# Design review: a nanobody against a response regulator domain from Aestuariivirga

The target is a response regulatory domain-containing protein from Aestuariivirga; the sequence shown may be one domain of a longer protein. Domains of this family typically take part in bacterial signalling. The binder is a nanobody of 112 residues, numbered sequentially along its chain.

Target sequence: MEKRLRSARVELLDQCLVVEDDSIIRLDLEQTLKGFGLKHVHGASTLEAAAEIISSSPIRFAVLDYNIGPSNTVAMAEALVASGVPALFLTAYGTSVELPESLSRMQVLAKPFSSELLAEAMLKELGRLSPPAEPDVCDGGCCV

Starting nanobody: EVQLVESGGGLVQAGGSLRLSCVASGIISSNSQMAWYRQPPGNERDWVATILNGYSAAADSVKGRFTVSRDNAKNTLYLQMNSLEPEDTATYYCWDNRSGIWGQGTLVTVSS

In silico complex, binder last:
């Protein structure tokens, strides 16, 4: 008997979103993430631009500046997590971050941080995901 | 077709060290995300450490004691385990993200 495989996450690092309103910081993040091996990194300077990217691209990971303009990214992070997309927050030094229970385990990095710390936070957030299922029978369109 | 074969497990005293190897047969990209997981007896498989393009991270429970590395010329992923504790007893599995393939596992037993 062969169980059907559940949908497996094949390329977790295919599409990444960066939400950061400072253009210098945003460009640096994009280049750093591409240096980790991420294929596609989308930058957004507003919540509206980020929402458009999320609706038009299969985002697999997100790096969110906690504060953006006069708002914050908490609701966006909740939506991403609810849809199974891992994310992490960036915060300014000394900023208190108040997170709902749904985001209590999310990685939060204070600025400034090294490329190594960003990579570590990203890989830890990805590791929190359930391991891919062992080969089993799928119930639909993801058989191997 | 990718296959992964772990080796290096065994019985070791607490405080000891082991080095696990995972040899891949077939084509593995040097940029591929590869990881070690472990399954303690009677428990679910837990993340141990990941390597991606020269960057690595480990679970908090093993940080500072375990190091993941890769030798692309030998197509081999390593896990260096130091300061082993009885809680590290588990079957250790190698995983390749791009292919979705798991190895067969290698048992590590840490005695007090």

Both the structures and the verdicts on binding here are computed; none of them has been measured.

The site on the target combines helix and loop. Its helical part includes Gly35 and Phe36, the stretch from Ser115 to Glu120, and Met122 to Arg128. Its loops supply Arg9 to Leu13, Gly37, Lys39 and Pro131 to Pro135. The surface is therefore mostly greasy, with leucines, prolines and a phenylalanine, but it is dotted with charges: Arg9, Lys39 and Lys124 are positive, while Glu11, Glu120 and Glu134 are negative.

In the starting model, the binder's CDR2 lies over Phe36, Ala119 and Leu123. Its CDR3 reaches Glu11 and Pro132, and framework residues Tyr37, Arg45, Trp47 and Trp102 cover the proline loop and the end of the helix. Each round below is compared with the reference, meaning the best design so far.

## Round 1: N53Q

In the N53Q variant, the predicted bond with the target is weaker than in the reference, which is still the starting design. The reference stays as it is.

Asn53 sits in CDR2. Its side chain hydrogen-bonds to the backbone of the target's Gly35 and rests against Phe36. Gln53 keeps the contact with Phe36 but loses the hydrogen bond. Glutamine carries the same amide on a longer chain, so the likely problem is reach rather than polarity.

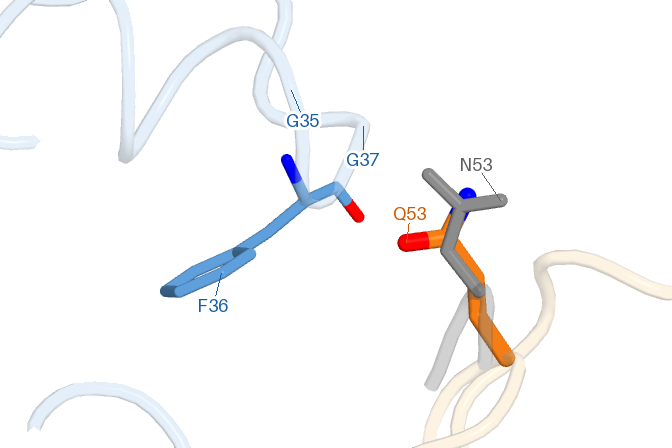
Close-up of N53Q, with the old side chain in gray, the new one in orange and the target's Gly35, Phe36 and Gly37 in blue. In every panel, a dashed line is a polar contact in that particular model; the text goes by what most predictions agree on, which may be fewer bonds.

## Round 2: T50S

Annotation for T50S: affinity-enhancing, by prediction. The mutation is carried forward, and the reference now has Ser50.

Residue 50 is in CDR2, facing the target's Leu123. Both threonine and serine touch that leucine, so the direct contact hardly changes. What is new is nearby: the binder's Gln33, in CDR1, now also reaches Leu123. Serine is smaller than threonine, and the space it frees may let the neighbouring side chain settle closer, though this is only an inference.

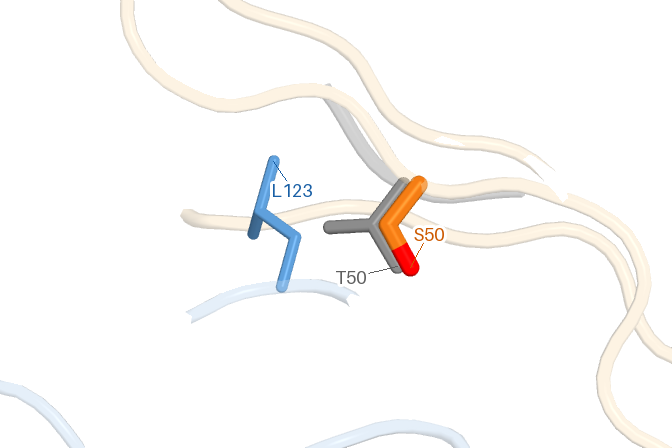
Close-up of T50S beside the target's Leu123.

## Round 3: Y55F, A57L and G100L

In the event of Y55F, A57L and G100L together, predicted affinity for the target will probably decrease, and by a large margin. None of the three is kept.

In the reference, Tyr55 in CDR2 lies against the target's Phe36, Ser115, Glu116 and Ala119. Ala57, also in CDR2, touches Glu120 and Leu123, and Gly100 in CDR3 only grazes Pro135. For the variant, the model does not settle on a reliable placement, so there are no new contacts to read. The mutations remove a hydroxyl at 55, add bulk at 57 and put a greasy side chain at 100. Nothing here shows which of these does the damage.

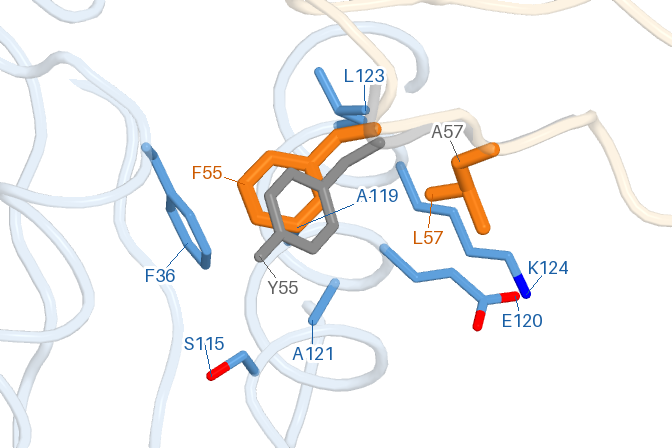
Close-up of Y55F and A57L, with the variant laid onto the earlier design's pose, near the target's Phe36, Ser115, Ala119, Glu120, Ala121, Leu123 and Lys124.

## Round 4: N53M, A58Y and N97V

The variant with N53M, A58Y and N97V should, on the prediction, bind the target less tightly than the reference. The reference is unchanged.

Asn53 here hydrogen-bonds through its side chain to the backbone of Phe36; Met53 keeps only the greasy contact with that residue. In CDR3, the Asn97 side chain bonds to the backbone of the target's Glu11 and rests on it, whereas Val97 merely brushes Arg9. Residue 58, in CDR2, hardly meets Lys124 either way. The binder's Trp47 also loses its contact with Leu123. Methionine and valine side chains cannot make the lost hydrogen bonds, which probably contributes, but the three mutations are not separated.

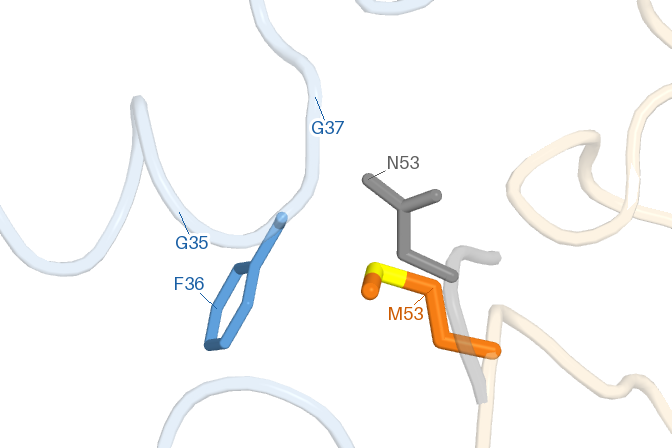
Close-up of N53M with the target's Gly35, Phe36 and Gly37.

## Round 5: L52K

In the L52K variant, the modelled bond with the target is weaker than in the reference, and Leu52 stays.

Leu52, in CDR2, nestles against the target's Leu13 and Leu123. Lys52 gives up both and lies along Phe36 instead. Around it, Tyr55 loses Ser115, Trp102 loses Pro132, and Trp95 moves from Pro132 to Pro131. A charged side chain is a poor replacement for a greasy one between two leucines, which plausibly explains the drop.

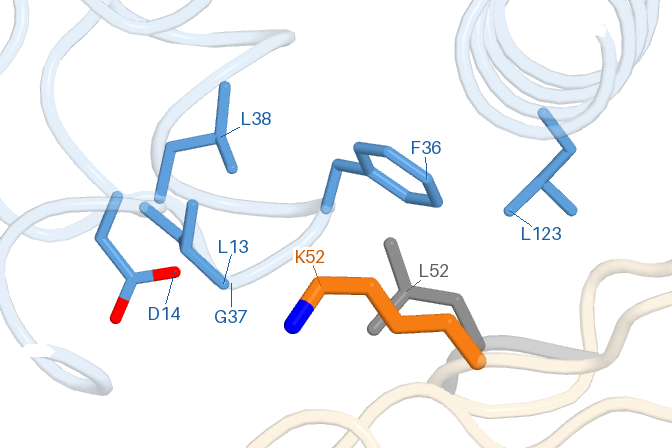
Close-up of L52K with the target's Leu13, Asp14, Phe36, Gly37, Leu38 and Leu123.

## Round 6: Y55L, N97W and R98S

Annotation for Y55L, N97W and R98S as a set: affinity-reducing, as computed. The reference carries on without them.

Leu55 retains Phe36 and Ala119 but loses Ser115 and Glu116. Trp97 trades the hydrogen bond and contact at Glu11 for greasy contacts with Leu12 and Pro131. Arg98, in CDR3, forms a salt bridge with Glu11 in the reference, while Ser98 only skims Arg9. Elsewhere, Asn53 leaves Phe36, Trp102 leaves Pro132, and Trp95 shifts from Pro132 to Pro131. The variant gains some greasy surface but gives up polar and charged pairing around Glu11, a likely part of the cost. No single mutation can be blamed.

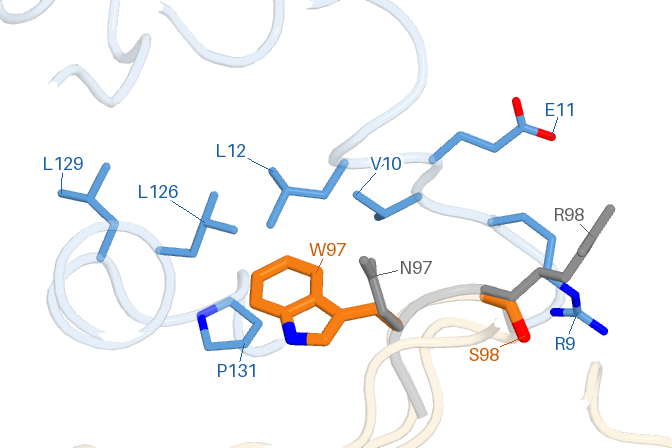
Close-up of N97W and R98S with the target's Arg9, Val10, Glu11, Leu12, Leu126, Leu129 and Pro131.

## Round 7: N97D

In the event of N97D, predicted affinity for the target will probably increase. The mutation is carried forward, so the reference now has Ser50 and Asp97.

Asn97 offers one side-chain hydrogen bond, to the backbone of Glu11, along with contact with that residue. Asp97 forms a salt bridge with the target's Arg9, and its side chain hydrogen-bonds to the backbone of Leu12 and Leu13. Its own backbone also bonds to Arg9, and it touches Glu11 and Leu12. Asn53 loses its contact with Phe36 in exchange. The simplest reading is charge: aspartate is negative and Arg9 is positive.

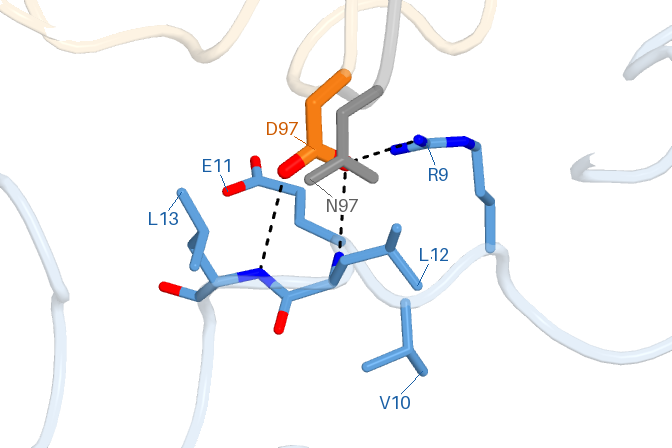
Close-up of N97D with the target's Arg9, Val10, Glu11, Leu12 and Leu13.

## Round 8: G100D

The G100D variant should bind the target about as well as the reference, according to the prediction. It is not adopted.

Gly100 only grazes Arg9, whereas Asp100 rests on it and forms a salt bridge. That looks like a clear gain, yet the prediction does not move. Asp97 already pairs with the same arginine, so a second negative charge may add little.

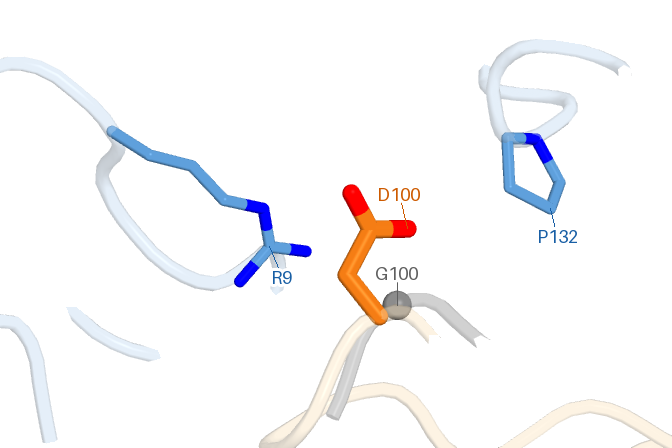
Close-up of G100D with the target's Arg9 and Pro132.

## Round 9: S30P

In the S30P variant, the predicted bond with the target is about as strong as in the reference, which stays in place.

Residue 30 is in CDR1 and has no steady contact with the target, either as serine or as proline. The one recorded change is at a distance: Asp97 now lies close to Glu11, which carries the same charge. With no direct contact at stake, a flat result is unsurprising.

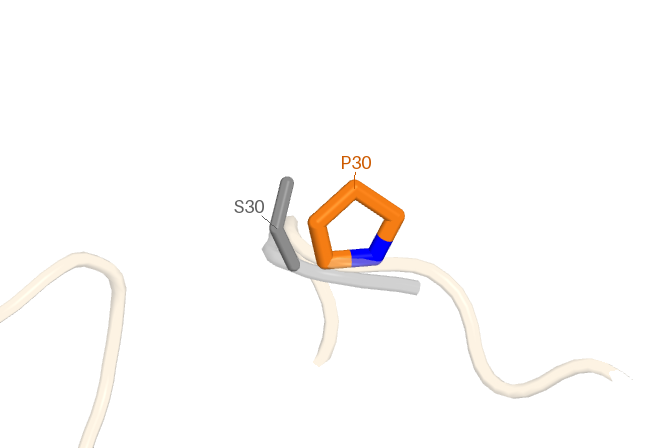
Close-up of S30P, where no target residue is close enough to be drawn.

## Round 10: R98V

Annotation for R98V: affinity-neutral, as modelled. The reference keeps Arg98.

In this reference, Arg98 rests on Glu11, and its side chain hydrogen-bonds to the backbone of Gly37. It also sits near Lys39, another positive charge. Val98 keeps the contact with Glu11 and loses the rest. The lost hydrogen bond and the relief from like charges may roughly cancel.

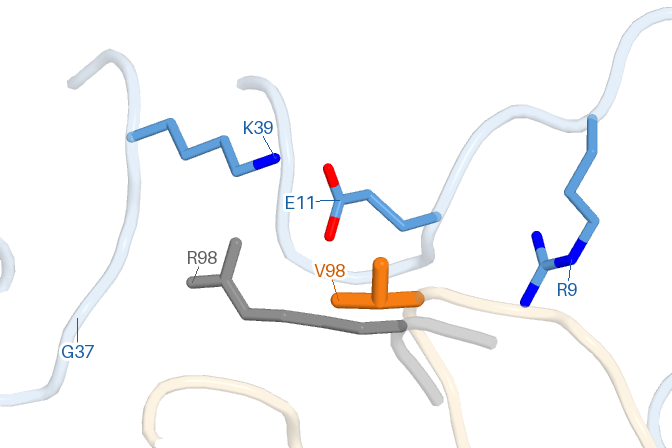
Close-up of R98V with the target's Arg9, Glu11, Gly37 and Lys39.

## Round 11: S56T

In the event of S56T, predicted affinity for the target will probably stay put. The mutation is not carried forward.

Residue 56, in CDR2, lies at the margin of the interface. Both serine and threonine just reach Glu120 and Leu123. The two side chains are alike, differing by one methyl group, and the contacts are the same.

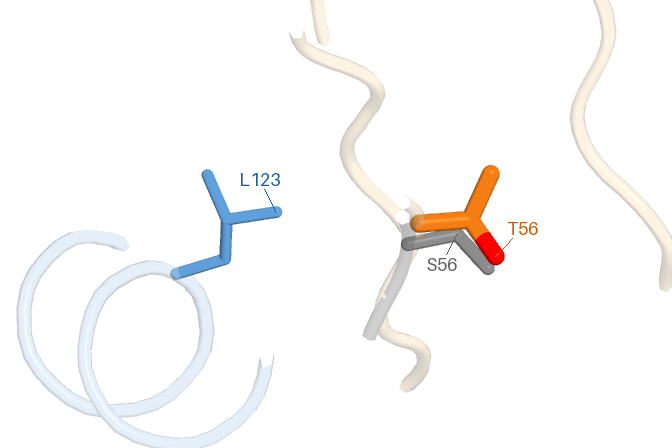
Close-up of S56T with the target's Leu123.

## Round 12: Q33I, S56T and G100D

The variant with Q33I, S56T and G100D should bind the target more tightly than the reference, by prediction. All three are carried forward, joining Ser50 and Asp97.

Gln33 touches Leu13 and Leu123; Ile33 touches both and adds Leu12. Thr56 stays marginal, and Asp100 again forms its salt bridge with Arg9. Ala57 gains contact with Lys124, while Asp97 comes near the like-charged Glu11. S56T and G100D each leave the prediction about level when tested alone, so the gain may come from Q33I, whose greasy side chain suits three leucines, or from the combination. Q33I has not been tried by itself.

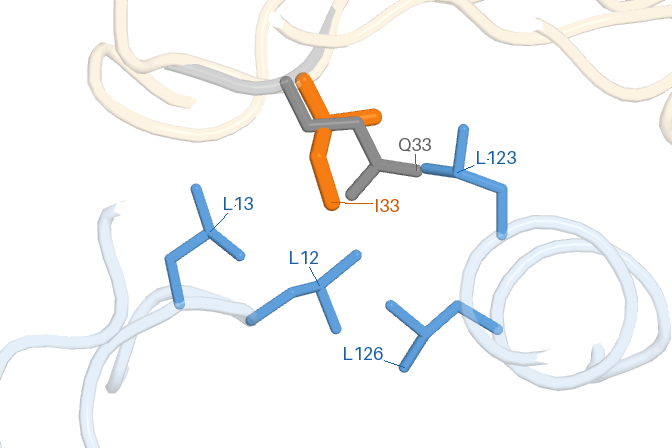
Close-up of Q33I with the target's Leu12, Leu13, Leu123 and Leu126.

## Round 13: N31R

In the N31R variant, the computed bond with the target is about as strong as in the reference, and Asn31 remains.

Asn31, in CDR1, barely reaches Leu13. The Arg31 side chain hydrogen-bonds to the backbone of the target's Lys34, and the binder's Arg45 picks up Pro135. Meanwhile, Asn53 loses its hydrogen bond to the backbone of Phe36. One polar contact replaces another, which fits a level result.

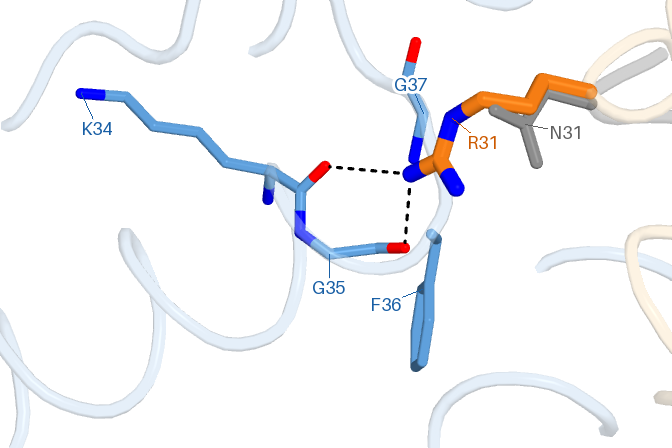
Close-up of N31R with the target's Lys34, Gly35, Phe36 and Gly37.

## Round 14: N31E

Annotation for N31E: affinity-neutral, again a prediction. The reference does not change.

Glu31 makes the same faint contact with Leu13 as Asn31 and finds no new partner. A negative charge here appears to be neither rewarded nor punished.

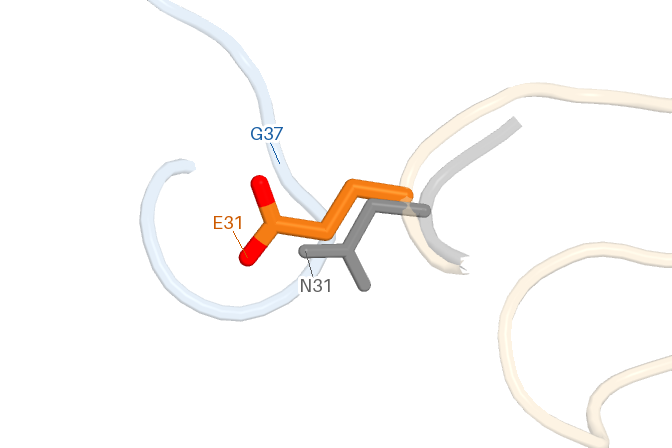
Close-up of N31E with the target's Gly37.

## Round 15: Y55F, W95F and R98L

In the event of Y55F, W95F and R98L together, predicted affinity for the target will probably decrease, and the drop is large. The reference stands.

Phe55 keeps the tyrosine's contacts with Phe36, Glu116 and Ala119. Phe95, in CDR3, holds Pro132 but loses Leu12, as expected of a smaller ring. Leu98 gives up Glu11, including the salt bridge, and turns to Val10. Further away, Ile33 loses Leu12, Tyr37 loses Pro131 and Leu52 loses Leu123, while Trp47 gains Leu123 and Asp100 gains Arg6. These losses fit a weaker interface, but the contacts do not show which mutation starts them.

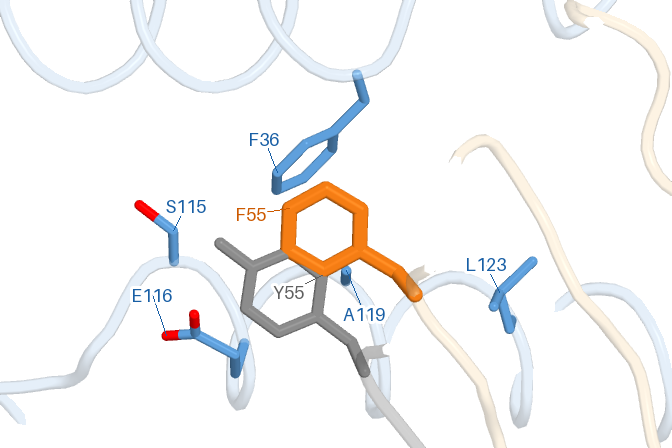
Close-up of Y55F with the target's Phe36, Ser115, Glu116, Ala119 and Leu123.

## The resulting design

The best design is the reference from round 12. It differs from the start by Q33I, T50S, S56T, N97D and G100D, and is predicted to bind far better than the starting nanobody.

Final nanobody: EVQLVESGGGLVQAGGSLRLSCVASGIISSNSIMAWYRQPPGNERDWVASILNGYTAAADSVKGRFTVSRDNAKNTLYLQMNSLEPEDTATYYCWDDRSDIWGQGTLVTVSS

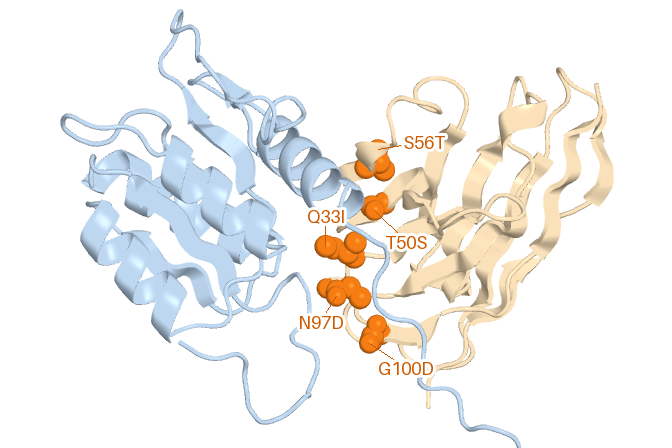
The whole final complex, with the target in pale blue, the binder in pale orange and the side chains that differ from the start as orange spheres.

## What this target wants from a binder

The predictions favor a greasy centre with well-placed charge at its edge. Around Leu12, Leu13 and Leu123, they favor leucine at 52, where lysine costs affinity. Isoleucine at 33 looks suitable too, though it was only tested in company. A small serine at 50 is preferred to threonine.

At Arg9, the predictions favor a negative side chain at 97. Aspartate helps there on its own, while valine and tryptophan appear only in weaker combinations. A second aspartate, at 100, is tolerated but adds nothing clear alone.

Position 53 favors asparagine, whose side chain can bond to the backbone at Gly35 or Phe36. Glutamine is worse, yet round 13 loses that bond without a visible penalty, so it is not the whole story.

Tyr55 and Trp95 are best left alone for now: every set that changes either one does worse, though neither has been tested singly. Arg98 looks replaceable by valine, at least in the round 10 background. Positions 30, 31 and 56 have little influence in the changes tried. Above all, the predictions advise against replacing several contact residues at once, since both large losses come from such sets.